# Shaping a nanobody against a bacterial glutaredoxin

Our target is a glutaredoxin family protein from Gammaproteobacteria: MTRRVAKLYVTDDCSLCDIALDMLIRSKVMSGVVLTTVDVALDDDLFTTYGDLIPVLAYAGNTMNWPFTMTDIESFIAQSEKRS

Our starting binder is a nanobody of 118 residues: EVQLVESGGGLVQPGGSLRLSCTASGMISNINAMGWYRQAPGNQRELAATIFIGGFKVYADSVKGRFTISRDKNTVYLQMNSLKPEDTAVYYCHLIQIVTEDYGDEYWGQGTQVTVSS

Here is the predicted structure of the unmutated complex.
């Protein structure tokens, strides 16, 4: 079954990134997407863009910065699906 | 297509251990996550454990400290210790792989029964 990819921009040794990942995996709305992580430290452009903002959730051309709640995740995915 | 083959289920007494294995074969490209979901009769399928690319692991609260997930290439393992009657369920292997930068595929195994009963 084919699903759209959502990316979580992270880095190693990031406790907020671990918290965000756990929230995303447990979220019902995220069961409809493929979640992956992208290490910003491995790409200079990503580090410049996101390094101070991580964890950052990206989906369907939109981004949402930490902090976010379970409700924020639901709204973000729903709004991004409408624009797709 | 990807095929998932589970093994290692069975009947054990409370306090016992089982080790589940799941091997992926077929058109495998970029495995993003492999893991185990379980479903008891009358319940919804729920996460037991998953391991993501990069080594991130997530466990259901009910199994933390008793279950250990690990992966070797295309095979995921679930070591289940200190088993309880509440762990009785069909355990399904789950695989997510990335196909393009924007899309991935999801696959499920046929399930293996785990029964914890005295």
């Amino acid at each position: 079954m084919t699903r759209r990819v959502a990316k979580l921009y992270v880095t190693d040794d990031c406790s907020l990134c671990d918290i965000a990942l756990d929230m995303l995996i447990r979220s019902k709305v995220m069961s409809g997407v493929v979640l992956t992580t992208v290490d910003v430290a491995l790409d200079d452009d990503l580090f410049t863009t996101y390094g101070d903002l991580i964890p950052v959730l990206a989906y369907a051309g939109n981004t949402m910065n930490w902090p976010f709640t379970m409700t924020d995740i639901e709204s973000f995915i729903a709004q991004s699906e409408k624009r797709s | 297509e990807v095929q998932l083959v589970e093994s290692g289920g069975g009947l054990v007494q409370p306090g016992g251990s089982l080790r589940l294995s799941c091997t992926a074969s077929g058109m495998i490209s970029n495995i993003n996550a492999m893991g185990w979901y379980r479903q008891a009769p009358g319940n919804q399928r729920e996460l037991a454990a998953t391991i993501f690319i990069g080594g991130f692991k997530v466990y259901a609260d009910s199994v933390k400290g008793r279950f250990t997930i690990s992966r070797d290439k295309n095979t995921v393992y679930l070591q289940m210790n200190s088993l309880k009657p509440e762990d009785t369920a069909v355990y399904y292997c789950h695989l997510i792989q990335i196909v393009t930068e924007d899309y991935g595929d999801e696959y499920w195994g046929q399930g293996t029964q785990v029964t914890v009963s005295s």

Let's look at the site, numbering each chain sequentially rather than by an antibody scheme. The binder's CDR3 pairs backbone to backbone with the target's first strand, from Met1 to Val5. CDR1 reaches target Leu35 and Thr36 on another strand, while CDR2 and the nearby framework cover a target helix bearing Leu21, Ile25 and Arg26.

Every structure and every change in binding here is computed, and none is measured. We compare each candidate with the parent sequence, the best design up to that point.

## Phe52→Leu and Thr100→Arg

We begin with Phe52→Leu and Thr100→Arg, a pair predicted to be neutral. Leucine rests against target Ile25 as phenylalanine does, so this contact seems not to need a ring. Binder position 100 goes from grazing target Val5 to having no steady partner. The parent sequence stays.

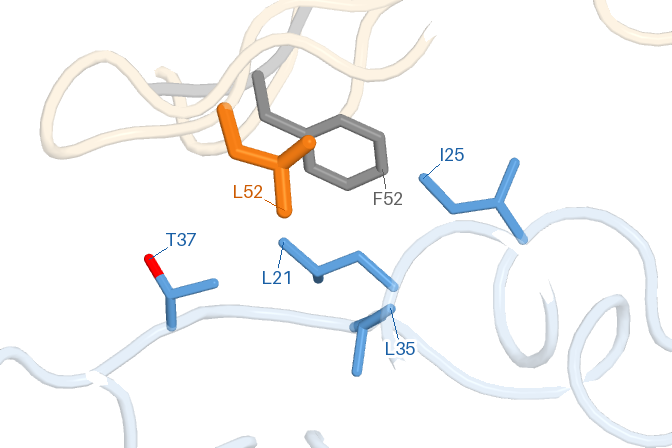
Phe52→Leu, with the old side chain gray, the new one orange, and target Leu21, Ile25, Leu35 and Thr37 blue. The close-ups each come from a single predicted structure, whose polar contacts are dashed; the discussion ignores those that don't recur across predictions.

## Ile96→Phe and Glu106→Val

With Ile96→Phe and Glu106→Val, predicted binding is weaker. In the parent sequence, the isoleucine meets target Val34 and the glutamate forms a salt bridge with target Arg3. Valine cannot make that bridge, and phenylalanine may be too bulky, but the candidate has no reliable placement to confirm either idea. We keep neither mutation.

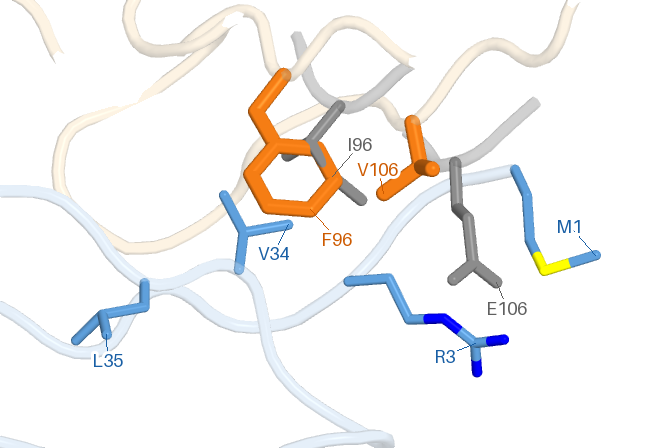
Glu106→Val and Ile96→Phe with target Met1, Arg3, Val34 and Leu35.

## Asn32→Asp and Gly54→Leu

Next come Asn32→Asp and Gly54→Leu, together predicted to be beneficial. Where glycine has no steady contact, leucine lies along target Thr37, Val38 and Asp39, and binder Phe56 now reaches target Cys17. Aspartate keeps the hydrogen bond to target Thr36, although those to the target's Leu35 backbone and Arg4 disappear. Newly buried surface plausibly outweighs the losses. This becomes the parent sequence.

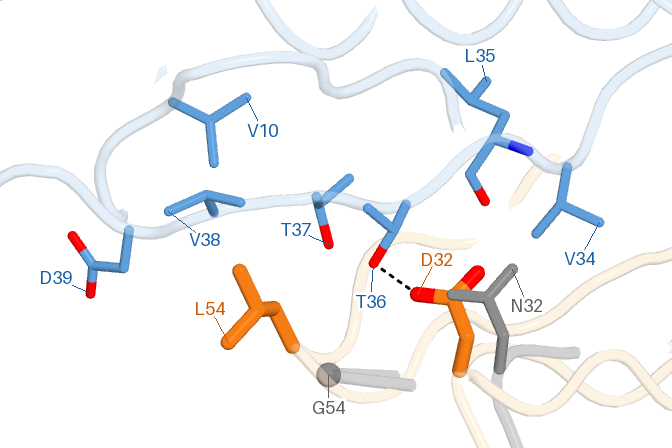
Asn32→Asp and Gly54→Leu beside the target stretch from Val34 to Asp39.

## Asp32→Asn, Phe52→Arg, Asp102→Gln and Glu106→Asp

Combining Asp32→Asn, Phe52→Arg, Asp102→Gln and Glu106→Asp makes predicted binding far weaker, and we discard the candidate. Its position on the target is uncertain, so we reason from the old contacts. Arginine would bring a charge among the target's hydrophobic Leu21, Ile25 and Leu35, and the shorter aspartate might struggle to reach target Arg3.

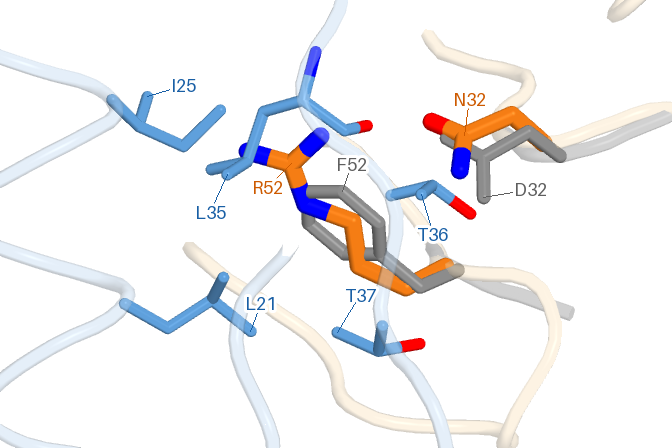
Phe52→Arg and Asp32→Asn, laid onto the parent's pose, near target Leu21, Ile25, Leu35 and Thr36.

## Phe52→Tyr and Val58→Ala

The pair Phe52→Tyr and Val58→Ala is predicted to be deleterious. Tyrosine retains the ring's contacts and adds target Thr37. Alanine, however, holds only target Ile25, giving up Leu21 and Asp22, and the backbone of binder Tyr59 loses its hydrogen bond to target Arg26. A looser fit on the helix may be the cost in this setting. The parent sequence stands.

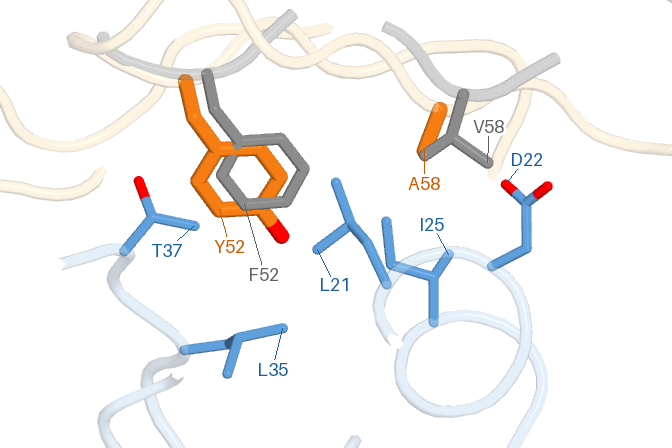
Phe52→Tyr and Val58→Ala with target Leu21, Asp22, Ile25 and Thr37.

## Phe52→Tyr, Phe56→Tyr, Val58→Asn and Ile96→Val

For Phe52→Tyr, Phe56→Tyr, Val58→Asn and Ile96→Val, predicted binding is much weaker, and none is kept. The original residues at binder positions 52, 56 and 58 all touch target Leu21, while binder Ile96 meets target Val34. Making that CDR2 cluster more polar all at once may be too much, though we have no trustworthy complex to inspect.

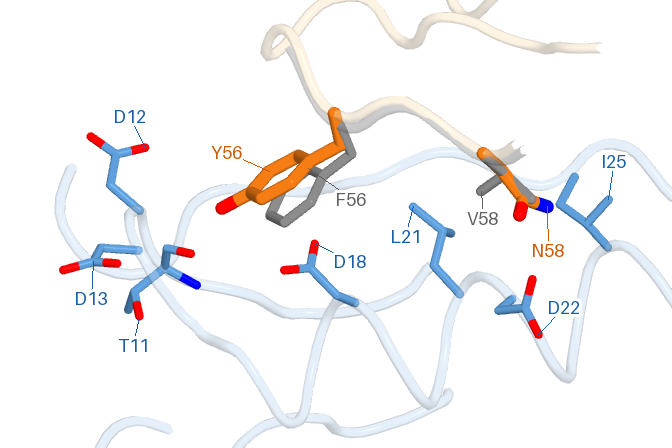
Phe56→Tyr and Val58→Asn, superimposed on the parent's pose, near target Thr11, Asp18, Leu21 and Ile25.

## Phe56→Tyr and Ile98→Thr

Now take Phe56→Tyr with Ile98→Thr: predicted binding is weaker. Tyrosine preserves the ring's contacts and adds a hydrogen bond to the backbone of target Thr11. But threonine only brushes target Val5, where isoleucine sits snugly, and binder Phe52 leaves target Ile25. A new hydrogen bond apparently need not repay lost hydrophobic contact. We keep the parent sequence.

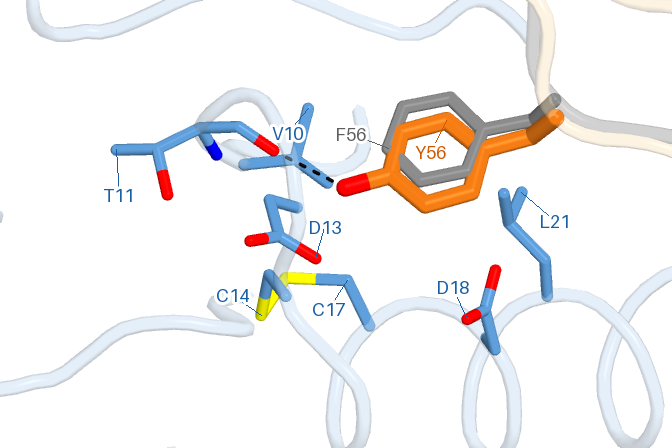
Phe56→Tyr among target Val10, Thr11, Cys17, Asp18 and Leu21.

## Phe52→Gly, Leu54→Val, Phe56→Met and Tyr103→Gly

Together, Phe52→Gly, Leu54→Val, Phe56→Met and Tyr103→Gly are predicted to be strongly deleterious, and are dropped. The glycines remove rings that cover the target's Leu21 patch and its first strand, and valine shortens the reach toward target Asp39. Lost surface is a likely cause, but the candidate's placement is unresolved and we cannot single out a mutation.

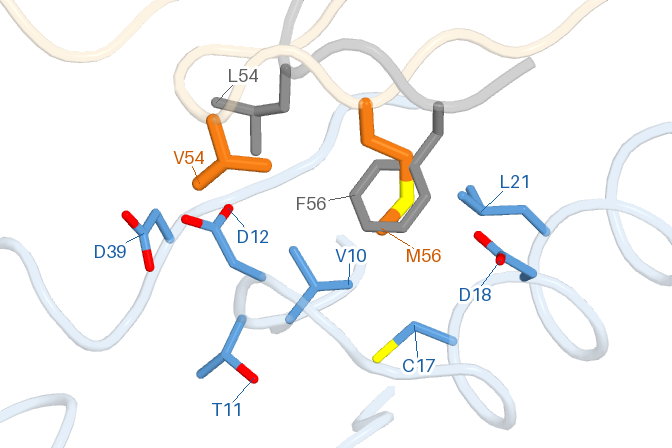
Phe56→Met and Leu54→Val with target Val10, Cys17, Leu21 and Asp39.

## Asp32→Gln and Phe52→Ile

With Asp32→Gln and Phe52→Ile, predicted binding weakens sharply. Glutamine may be too long to reproduce aspartate's hydrogen bond to target Thr36, and branched isoleucine may fit poorly where the flat ring meets target Leu21, Ile25 and Leu35. Without a dependable structure these remain guesses, and the parent sequence is unchanged.

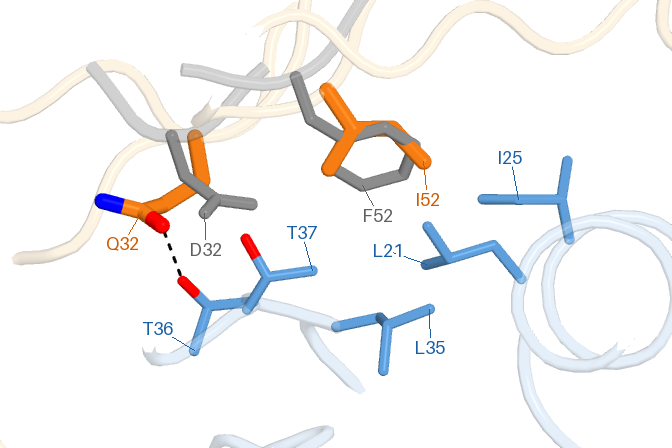
Phe52→Ile and Asp32→Gln beside target Leu21, Ile25, Leu35 and Thr36.

## Asp32→Tyr, Leu54→Thr, Ile98→Ala and Asp105→Ala

The set Asp32→Tyr, Leu54→Thr, Ile98→Ala and Asp105→Ala is predicted to be highly deleterious, so we leave it. No clear binding geometry emerges. Judging from the parent sequence, it could crowd target Thr36 and thin the contact with target Val38 and Val5, while removing the side chain that hydrogen-bonds to target Thr2.

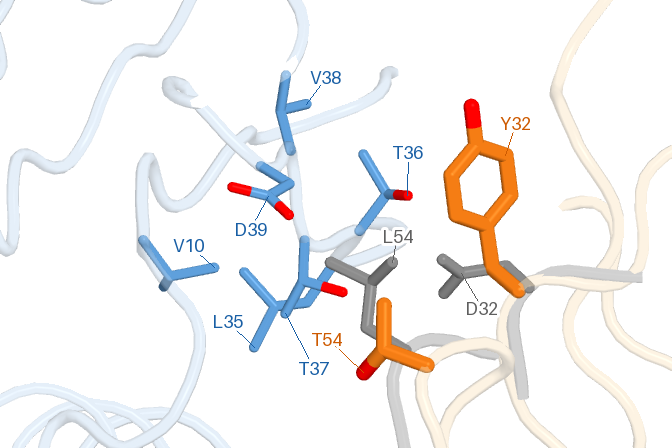
Asp32→Tyr and Leu54→Thr, laid onto the parent's pose, along target Leu35 to Asp39.

## Phe52→Leu and Glu106→Pro

When Phe52→Leu accompanies Glu106→Pro, predicted binding is far weaker. Binder Glu106 offers a backbone hydrogen bond with target Met1 and a salt bridge with target Arg3, whereas proline has neither an amide hydrogen nor a charge. Since leucine is tolerated in our first candidate, suspicion falls on proline, though the background differs and this complex is uncertain. Neither mutation carries forward.

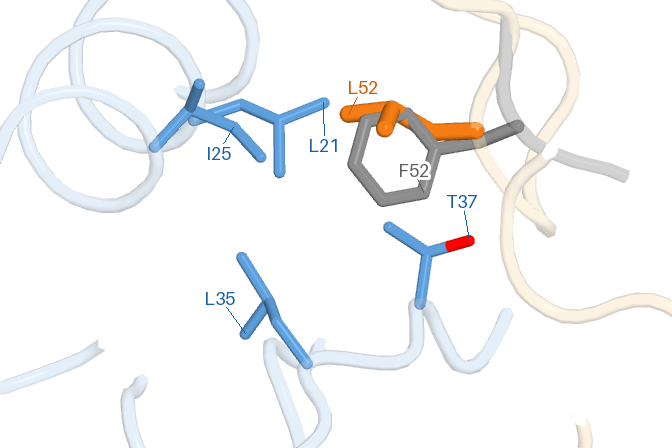
Phe52→Leu, placed on the parent's pose, with target Leu21, Ile25, Leu35 and Thr37.

## Phe56→Met

On its own, Phe56→Met is predicted to be beneficial. Methionine keeps the ring's contacts with target Val10, Cys17, Asp18 and Leu21, and also reaches Thr37. Here we can credit a single mutation, probably because a flexible hydrophobic chain follows this surface better than a rigid ring. Met56 joins the parent sequence.

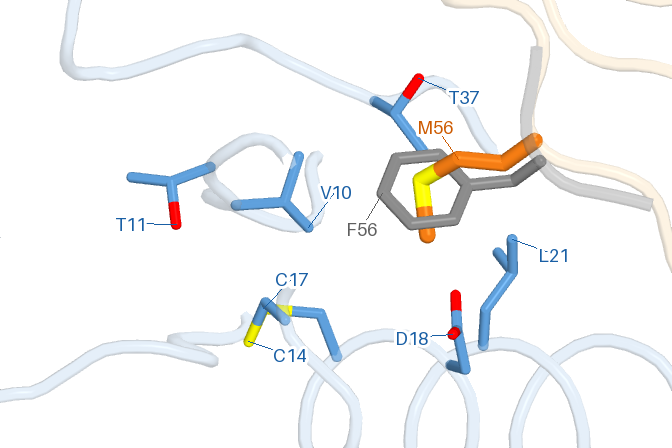
Phe56→Met among target Val10, Cys17, Asp18, Leu21 and Thr37.

## Leu54→Asp and Tyr59→Phe

Leu54→Asp with Tyr59→Phe gives weaker predicted binding, and we set both aside. Aspartate trades leucine's broad contact for a hydrogen bond to target Thr37, bringing negative charge near target Asp39. Binder Glu101 also loses a salt bridge with target Lys7. Phenylalanine retains the backbone hydrogen bond to target Arg26, so aspartate looks the likelier cause.

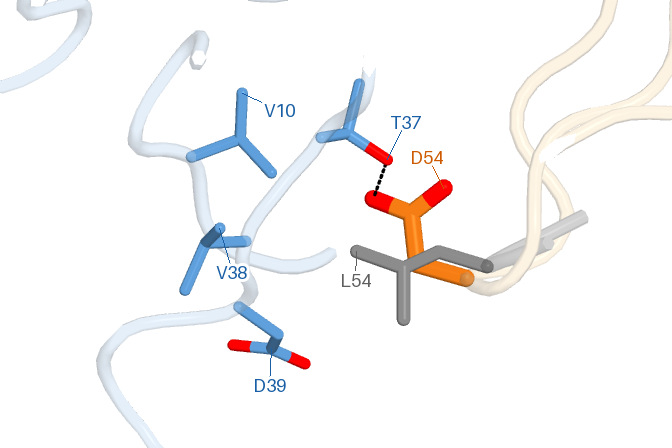
Leu54→Asp beside target Val10, Thr37, Val38 and Asp39.

## Asp102→Glu and Tyr103→Gly

In CDR3, Asp102→Glu and Tyr103→Gly are predicted to be deleterious. Binder position 102 loses its backbone pairing with target Val5, and glycine only skims the strand where tyrosine lies against target Thr2 and Arg4. Binder Ile98 picks up target Val34, but that apparently cannot offset a loosened strand pairing. We stay with the parent sequence.

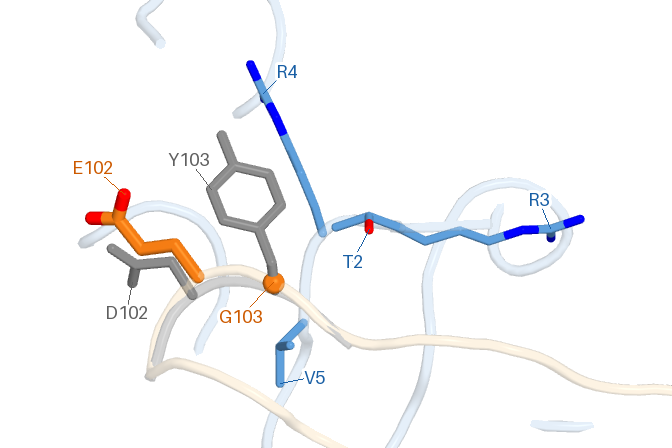
Tyr103→Gly and Asp102→Glu along target Thr2, Arg3, Arg4 and Val5.

## Ile96→Val and Thr100→Ser

After Ile96→Val and Thr100→Ser, predicted binding is stronger. Valine touches target Val34 just as isoleucine does, and serine gives up threonine's marginal contact with target Val5. These contacts don't explain the gain. Both mutations enter the parent sequence.

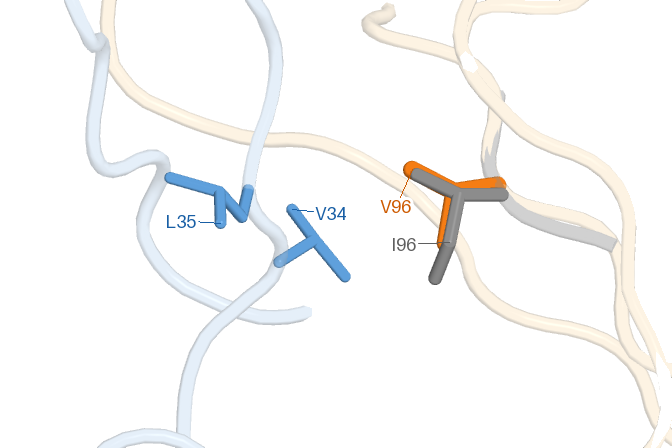
Ile96→Val next to target Val34 and Leu35.

## Phe52→Tyr, Ile53→Thr, Val58→Ala and Gly104→Ala

The combination of Phe52→Tyr, Ile53→Thr, Val58→Ala and Gly104→Ala is predicted to be beneficial, and becomes the parent sequence. Where isoleucine hardly reaches, binder Thr53 settles against target Thr37 and hydrogen-bonds to it through its own backbone. Binder Ala104 keeps the pairing with target Arg3 and adds contact with Val5.

The neighbours rearrange too. Binder Tyr52 exchanges target Leu35 for Thr36, and binder Ala58 holds target Leu21 and Ile25 but releases Asp22. Binder Leu54 moves from target Thr37 and Val38 to Thr11 and Asp12, while binder Asp32 now uses its backbone to bond with target Thr36. Recall that Phe52→Tyr and Val58→Ala weaken predicted binding as an earlier pair. Their companions, or the changed background, presumably make the difference.

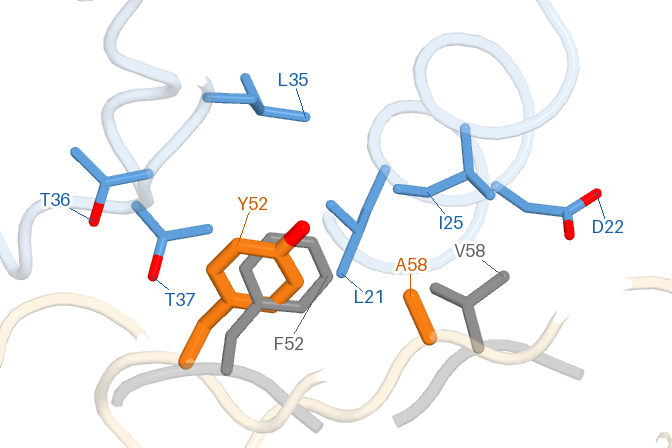
Phe52→Tyr and Val58→Ala with target Leu21, Ile25, Thr36 and Thr37.

## Asp32→Gly

With Asp32→Gly alone, predicted binding is weaker. The backbone hydrogen bond to target Thr36 survives, so the local contact doesn't explain it. Elsewhere, binder Ile98 loses target Lys7 while binder Tyr52 gains target Leu35. Perhaps glycine leaves CDR1 too flexible to support the other loops. Aspartate stays.

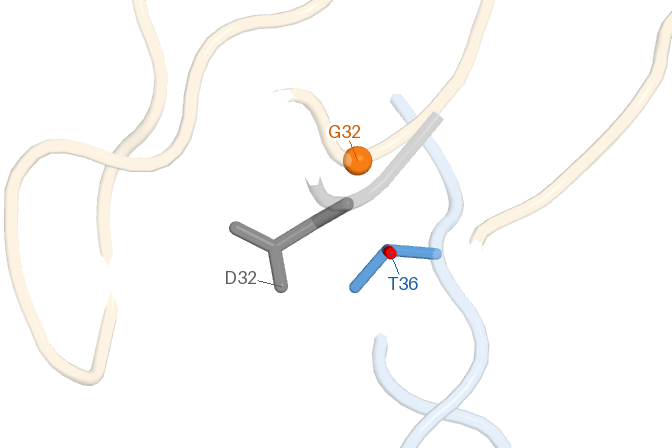
Asp32→Gly beside target Thr36.

## Thr53→Leu

The single mutation Thr53→Leu is predicted to be deleterious. Threonine's close fit and backbone hydrogen bond with target Thr37 give way to a glancing touch, much like that of the original isoleucine. A larger hydrophobic side chain seems to hold the binder's backbone away from the strand. We retain threonine.

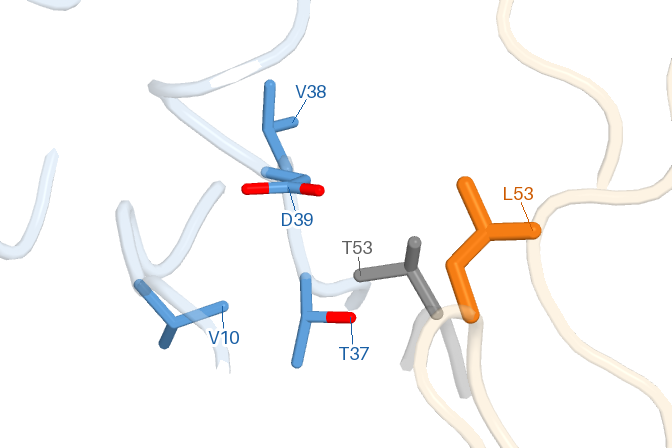
Thr53→Leu with target Val10, Thr37, Val38 and Asp39.

## Tyr52→Leu, Leu54→Arg, Ile98→Asn and Ala104→Gly

For Tyr52→Leu, Leu54→Arg, Ile98→Asn and Ala104→Gly, predicted binding is much weaker. Arginine does form salt bridges with target Asp12 and Asp39. Yet asparagine loses target Lys7 and Thr36, glycine loses target Val5, and leucine loses target Thr36. Binder Asp32 also gives up its hydrogen bond, and binder Asp61 approaches the like charge of target Asp22. The new bridges apparently cannot cover these scattered costs, and the parent sequence remains.

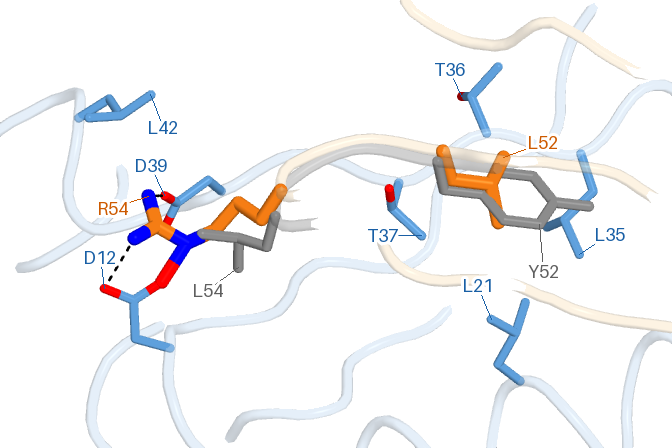
Tyr52→Leu and Leu54→Arg with target Asp12, Leu21, Thr36, Thr37 and Asp39.

## What this target wants

The best design overall is this one: EVQLVESGGGLVQPGGSLRLSCTASGMISNIDAMGWYRQAPGNQRELAATIYTLGMKAYADSVKGRFTISRDKNTVYLQMNSLKPEDTAVYYCHLVQIVSEDYADEYWGQGTQVTVSS

It carries Asn32→Asp, Phe52→Tyr, Ile53→Thr, Gly54→Leu, Phe56→Met, Val58→Ala, Ile96→Val, Thr100→Ser and Gly104→Ala. Its predicted binding is far stronger than the starting binder's, and its interface is modelled with confidence.

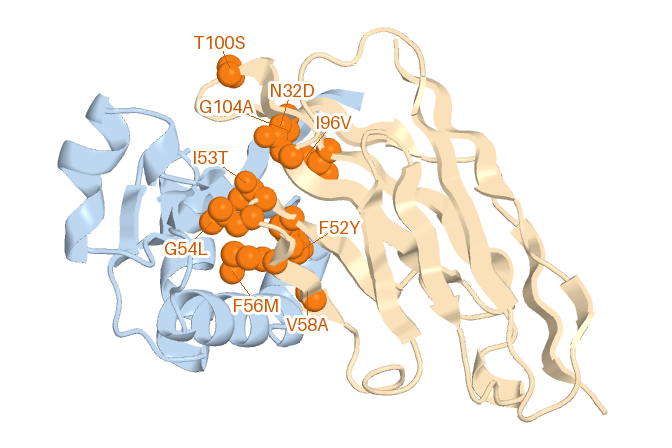
The whole final complex, with the target pale blue, the binder pale orange, and side chains that differ from the start as orange spheres.

So what should we take away? The predictions favor a largely hydrophobic CDR2 over target Val10, Cys17, Leu21 and Ile25 and the neighbouring strand. On the binder, that means flexible methionine at 56, leucine at 54 and compact threonine at 53, close to target Thr37. Position 52 suits an aromatic ring, with leucine tolerated in one setting, and 58 takes valine or alanine depending on its company. The evidence is cleanest at 53 and 56, and at 32, where aspartate is preferred to glycine opposite target Thr36.

They also favor a CDR3 that stays paired with the target's first strand through binder positions 102, 104 and 106. Binder Tyr103 and Ala104 cover that strand, and binder Glu106 answers the charge of target Arg3. Modest aliphatic side chains suit binder positions 96 and 98. In the framework, the untested Leu47 and Asp61 meet target Ile25 and Arg26, respectively.

What the predictions disfavor comes mostly from grouped mutations, so hold it more loosely: charge at binder positions 52 or 54, polar residues at 98, glycine in place of interface rings, and replacement of Glu106. Above all, an added hydrogen bond or salt bridge does not assure stronger predicted binding when close hydrophobic contact is lost along the way.